Mutations of a minibinder against a CBS domain-containing protein

The target, a CBS domain-containing protein, has the sequence: MTRVPITPLIRTQYLTLAPETPIRRATALLVESREAVAPVLHDDGQMVGLLTQKDCFRSALHASYYREWTGNVSDHMSRTVVFADANDDLIKLAEMFLAYPHRILPVCDAEQLVGLVHRSDILTELVRLG

The starting binder has the sequence: SVLSPSLRSRLRRYFGISKGFERYLDRLPAAAAAGEPPEAVAEEEEEDEFDFEEDGDDEEEFSLLAEILEAVQ

Here is the predicted structure of the unmutated complex.
Amino acid sequence: MTRVPITPLIRTQYLTLAPETPIRRATALLVESREAVAPVLHDDGQMVGLLTQKDCFRSALHASYYREWTGNVSDHMSRTVVFADANDDLIKLAEMFLAYPHRILPVCDAEQLVGLVHRSDILTELVRLG
Amino acid sequence: SVLSPSLRSRLRRYFGISKGFERYLDRLPAAAAAGEPPEAVAEEEEEDEFDFEEDGDDEEEFSLLAEILEAVQ
Repeated sequence: MTRVPITPLIRTQYLTLAPETPIRRATALLVESREAVAPVLHDDGQMVGLLTQKDCFRSALHASYYREWTGNVSDHMSRTVVFADANDDLIKLAEMFLAYPHRILPVCDAEQLVGLVHRSDILTELVRLG
Repeated sequence: SVLSPSLRSRLRRYFGISKGFERYLDRLPAAAAAGEPPEAVAEEEEEDEFDFEEDGDDEEEFSLLAEILEAVQ
């Protein structure tokens, strides 16, 4: 068997947000943490969306002209989230990063968020094994 | 406005701006000056080939957001 599990590549320390967090606060959190994305979790831990730097820029541009920030994370987040399964292998993840215009994917196990995987880590591992 | 012209150029450079997004950017100053509610100014839908997400951690992207956060309380 030549399957290479992604488990060692799953990052488990990352920013998460609640849907009701004000968007200015969420933007500041992404900047302070240097996170390009943050999964948005319901109170029960279910991922309900993903907030990205692009989402934050759209909100910030609006605030710049109206001189006020409006809305919360759920008003600005992406609701259709592409995610990987924790049981996917390295090649599957590489194919997903080729198929989608994302550099970071959430990873779920039994419909629960278990971490993030970065395209750069997949590439590094492919080179190491090659 | 709080956005400098150079910041607008930097936004175009880093986000792959679609024609729909460019029209949105062009409408914002006049709409805000006219007192239109924020909900009345909407980004037009466009084909994804020019408006795909980039979720990198580029220092320039964080710098742009920090600049806007500082300018708008």

The target site is largely helical. It includes a stretch from R24 to A36, another from Q53 to W69 rich in aromatic residues, and the basic R103 and R119. All structures and binding effects described here are predicted by computation, not measured. Each mutant is made from, and compared with, the baseline, the best binder so far. The first baseline is the starting sequence, which cannot be placed reliably on the target.

1. E61->M in the binder is expected to raise affinity greatly. With no reliable starting pose, the glutamate has no contacts to compare. The methionine, in helix 4, lies against target Q53 and F57, and its flexible, nonpolar chain probably suits that aromatic surface better than a carboxylate. This mutant becomes the baseline.

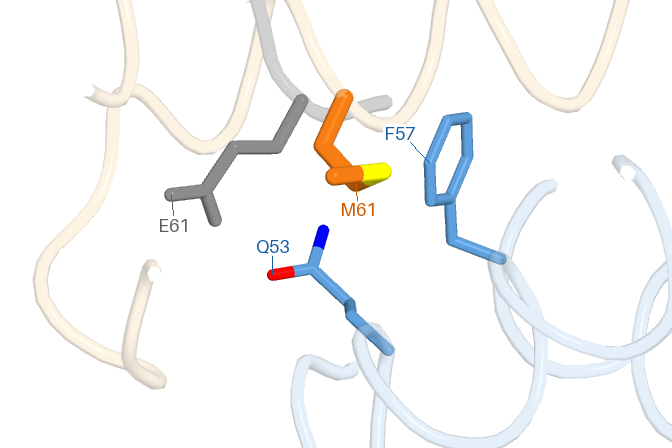
E61->M with target Q53 and F57, with the old side chain gray, the new one orange and the target's residues blue. Dashes in these pictures mark polar contacts in a single prediction; the text goes by what most predictions agree on, which may be fewer bonds.

2. A31->L with A32->Y is a predicted loss for binding. In helix 2, A31 grazes target Y66, and A32 sits against target Y65 and Y66. Neither replacement keeps a stable contact, the binder shifts, and its Y24 and L25 leave target L61. There may be too little room for larger side chains, though the two effects cannot be separated. Both mutations are dropped.

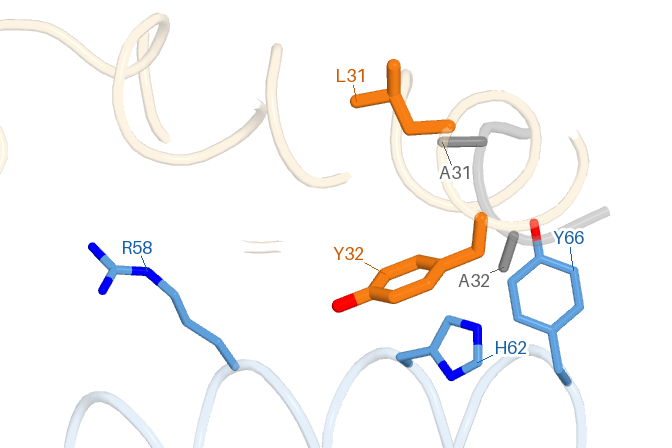
A31->L and A32->Y with target R58, H62 and Y66, the old binder overlaid on the new pose.

3. For P38->H with E59->R, the model indicates a weaker interface. P38, in helix 3, rests on target H62 and Y66, while E59, in helix 4, forms a salt bridge with target R34. All these contacts disappear and the pose shifts. An arginine would plausibly be repelled by target R34, but either mutation could be responsible. Neither is kept.

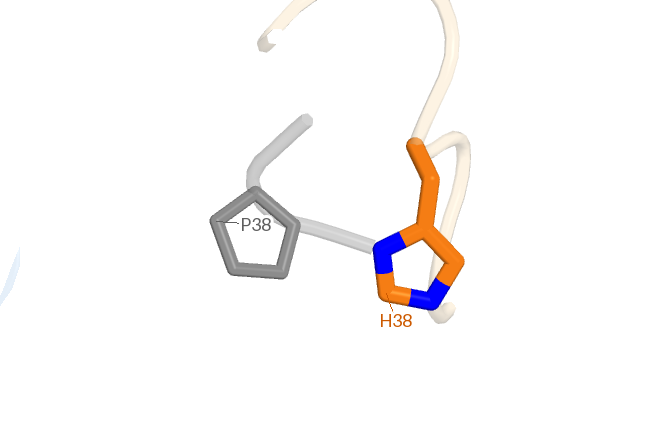
P38->H, the old binder overlaid on the new pose, with no target residue near enough to draw.

4. Once P29->A and E45->L are in the sequence, predicted affinity is higher. Position 29 touches target Y65 before and after, and position 45, in helix 3, makes no lasting contact in either form. Binder L28 gains target H62 and Y66, while binder Y24 trades target L61 for a hydrogen bond to target H62. Removing a proline may let helix 2 settle better, but that is not tested alone. Both mutations enter the baseline.

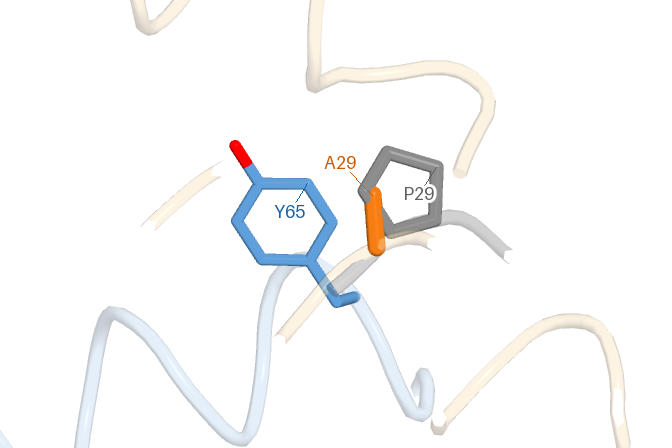
P29->A with target Y65.

5. Adding A32->P should make binding weaker. The alanine meets both target Y65 and Y66, whereas the proline only brushes the first. Binder E36 also loses its backbone hydrogen bond to target Y66. Proline lacks an amide hydrogen and may distort this end of helix 2. A32 stays.

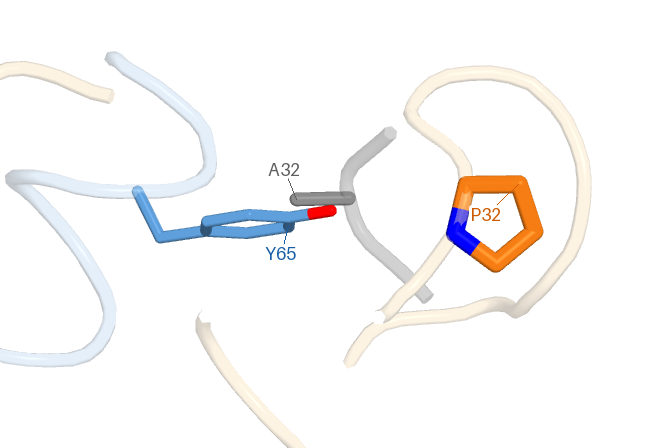
A32->P with target Y65, the old binder overlaid on the new pose.

6. L25->W with D48->E is expected to strengthen the complex. The tryptophan, in helix 2, keeps the leucine's contact with target L61 and also reaches target Y65, adding packing and a hydrogen bond, as a broad ring with an NH group can. In a loop, E48 gains a backbone hydrogen bond to target R58, where D48 has no lasting contact. Binder V2 and R8 also form hydrogen bonds to target S64 and Y65, respectively. The mutations share the credit and both join the baseline.

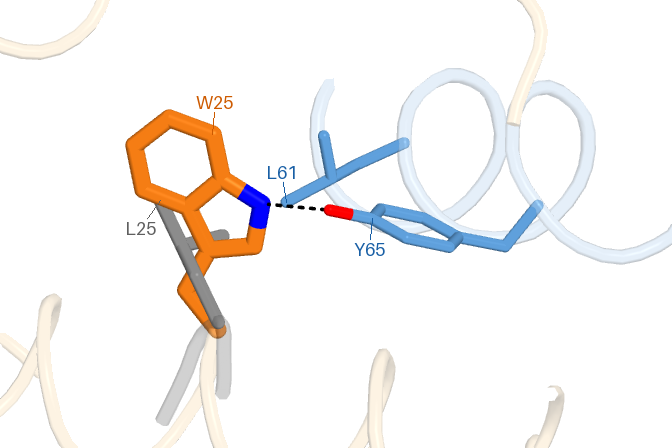
L25->W with target L61 and Y65.

7. V2->H with L69->N is expected to lower affinity sharply. V2, in the N-terminal loop, touches target S64 and R67 and pairs its backbone with the former; histidine retains none of this. In helix 4, N69 adds a hydrogen bond to target R24 but gives up the leucine's contacts with target T27 and A28. The polar gain apparently cannot offset the losses at the two positions. Both are discarded.

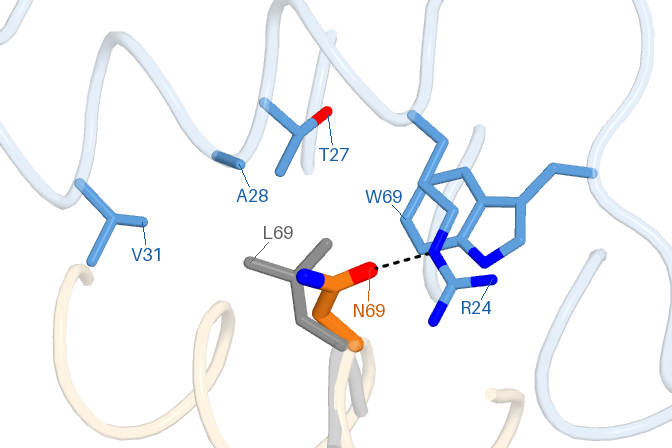
L69->N with target R24, T27, A28, V31 and W69.

8. A32->P, now on the baseline carrying W25, is a large predicted loss. Close contact with target Y65 and Y66 again shrinks to a glancing touch on the first. The hydrogen bonds from binder V2 and R8 also break, which may explain the greater cost this time. The baseline is unchanged.

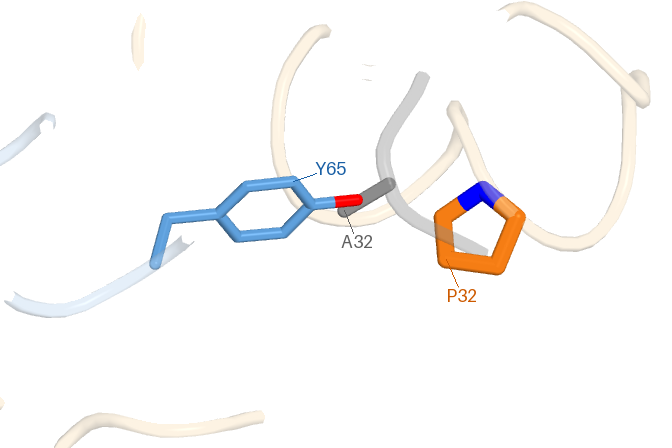
A32->P with target Y65, the old binder superposed on the new pose.

9. For L28->Y, the model indicates a much weaker interface. The leucine, in helix 2, nestles among target L61, H62, Y65 and Y66. Tyrosine keeps the three rings but loses target L61, as does binder F21. The longer, rigid side chain probably fits this space poorly, and L28 is retained.

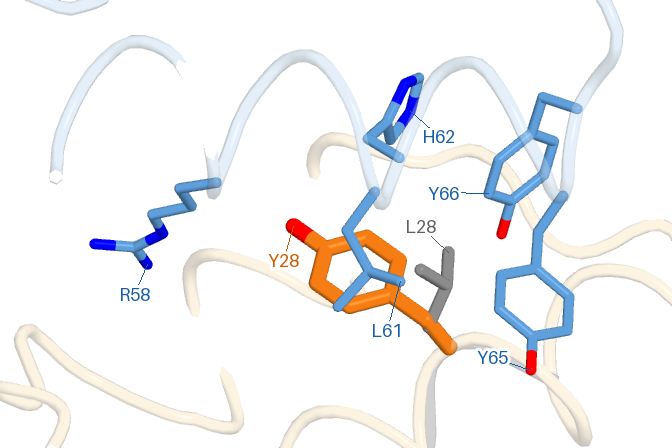
L28->Y with target R58, L61, H62, Y65 and Y66.

10. With V72->W in the sequence, predicted affinity is far lower. In the C-terminal loop, the tryptophan keeps the valine's contacts with target A63, R67, E68 and W69, but the backbone hydrogen bonds to target R24 and W69 are lost. So are those made by binder V2 and R8. The bulky ring seems to displace both ends of the binder, and it is rejected.

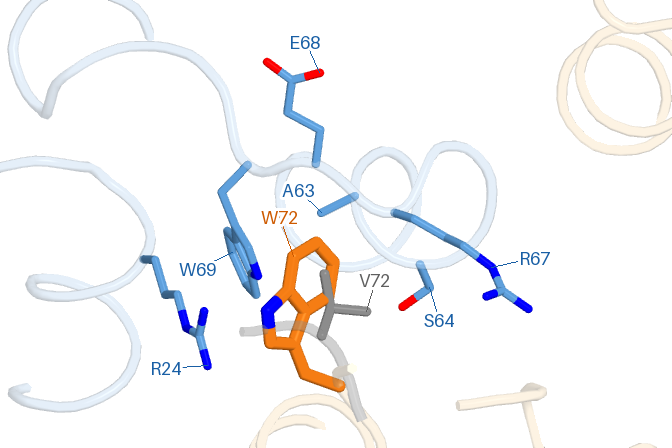
V72->W with target R24, A63, S64, R67, E68 and W69.

11. Adding E39->A should make binding tighter. The glutamate, in helix 3, lies near target E68, another negative charge. Alanine makes no lasting contact, and binder W25 and E54 lose touch with target L61 and P101, respectively. The benefit therefore probably comes from relieving repulsion. This mutant becomes the baseline.

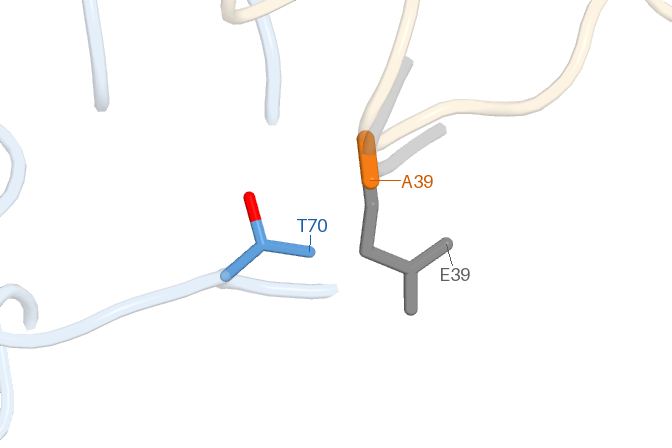
E39->A with target T70.

12. E54->Q with E59->I is expected to weaken the complex. Loop residue 54 keeps its backbone hydrogen bond to target R103 and gains contact with target P101. Isoleucine cannot replace the salt bridge from E59 to target R34, which is the likelier cost, although both mutations remove a negative charge. Neither is carried forward.

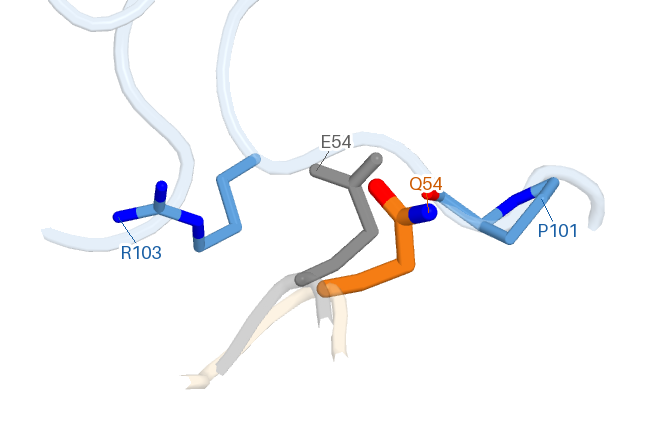
E54->Q with target P101 and R103.

13. Y24->W with E59->S is expected to lower affinity. In helix 2, tryptophan meets the same target residues as tyrosine, R58 and L61. Serine loses the salt bridge to target R34, and binder F50 and F52 leave target F57. All three mutants lacking E59 fare worse, suggesting that its charge matters, though each carries a second mutation. The baseline stands.

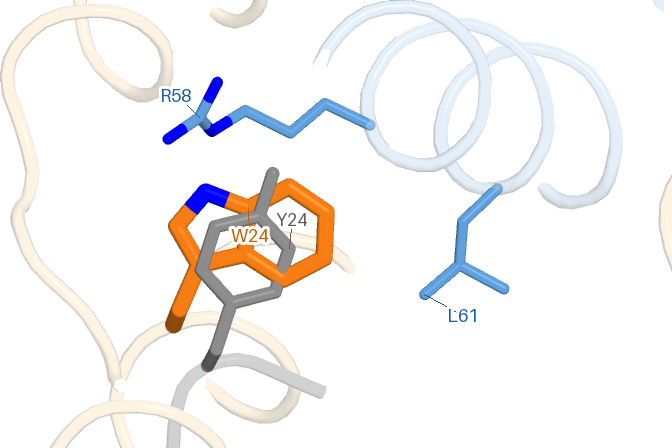
Y24->W with target R58 and L61.

14. L28->I with A66->E is a large predicted loss for binding. Isoleucine keeps three of the leucine's neighbors but misses target Y66. In helix 4, glutamate presses against target V31, which alanine only skims, and binder F50 loses target K54 and F57. Altered branching at position 28 and a charge beside a nonpolar residue are both plausible causes. Both mutations are dropped.

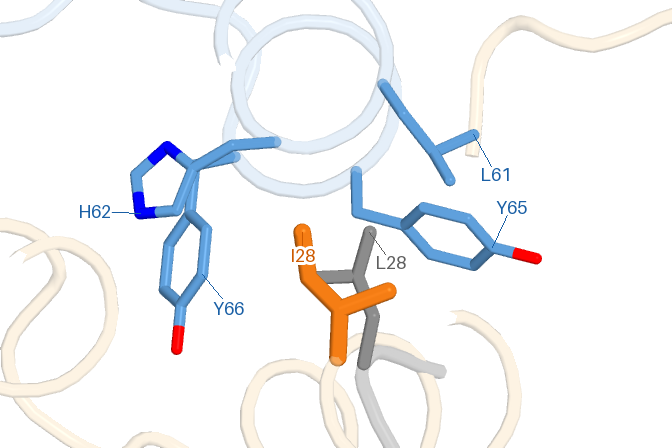
L28->I with target L61, H62, Y65 and Y66.

15. For A29->E with L69->F, the model indicates a much weaker interface. E29 keeps the alanine's contact with target Y65 and adds a hydrogen bond. F69 touches the same target residues as leucine, R24, T27, A28 and W69, but loses the backbone hydrogen bond to the arginine. Binder F52 also leaves target Q53 and F57. With gains and losses mixed, the contacts do not fully explain so large a drop. Neither mutation is kept.

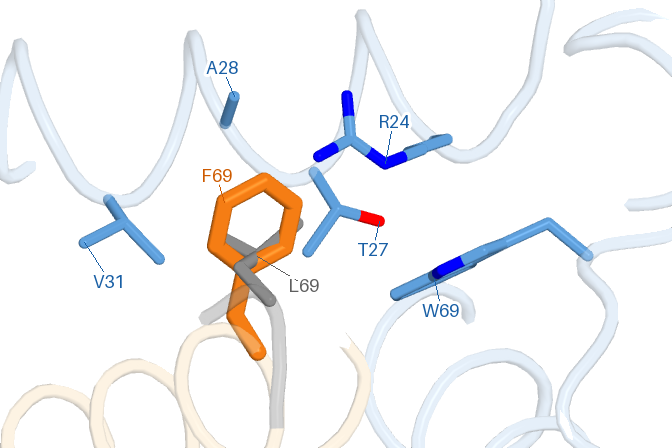
L69->F with target R24, T27, A28, V31 and W69.

16. Once A32->P and E36->R are in the sequence, predicted affinity is far lower. The proline holds neither target Y65 nor Y66. In the following loop, R36 only grazes target Y66, losing the backbone hydrogen bond that E36 makes, and binder V2 detaches from target S64. Proline is already harmful alone, so the arginine's share is unclear. Both are discarded.

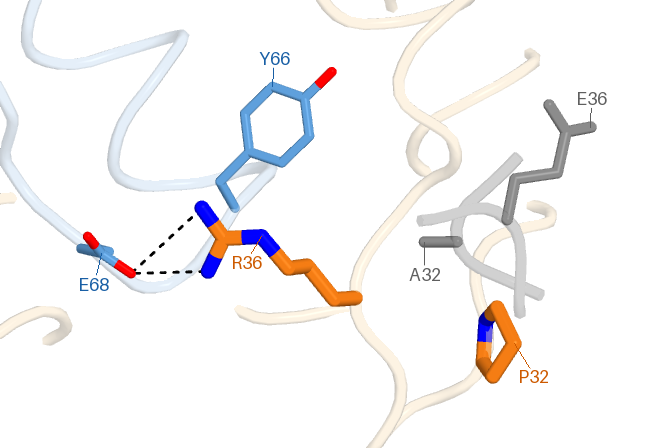
A32->P and E36->R with target Y66 and E68, the old binder overlaid on the new pose.

The best design is mutant 11, which carries L25->W, P29->A, E39->A, E45->L, D48->E and E61->M. It has a confidently modelled interface and is predicted to bind far better than the start.

Its sequence is: SVLSPSLRSRLRRYFGISKGFERYWDRLAAAAAAGEPPAAVAEELEEEEFDFEEDGDDEEMFSLLAEILEAVQ

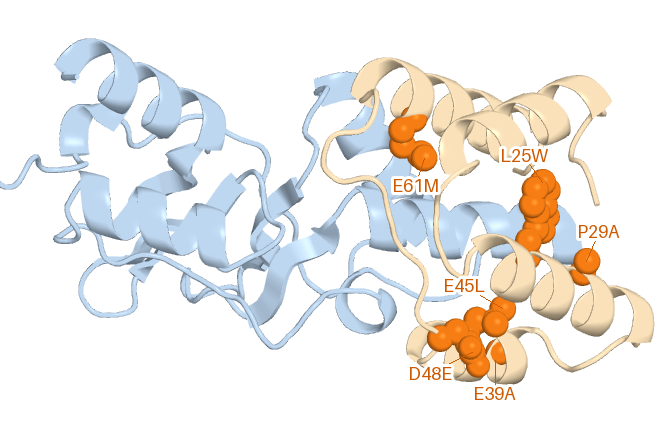
The final complex, with the target pale blue, the binder pale orange and side chains that differ from the start as orange spheres.

The predictions favor nonpolar coverage of target F57, supplied by binder M61, F21, F50, F52 and L65, among others. Around target L61, H62, Y65 and Y66, they favor a close fit from helix 2: leucine at 28, alanine at 32 and, on the evidence of double mutants, tryptophan at 25 and alanine at 29. Near target R24 and W69, they favor the moderately sized L69 and V72, which combine packing with backbone hydrogen bonds. Binder V2 makes a similar anchor at target S64.

The favored charges complement the target. Binder E59 pairs with target R34, while binder E46, D55 and D58, none of them varied here, pair with target R58, R119 and R103, respectively. Position 39 does better uncharged, being close to target E68. The predictions argue most directly against that like-charge pairing, proline at binder position 32, tyrosine at 28 and tryptophan at 72. Less directly, they disfavor removing the acid at 59 or replacing the leucine at 69.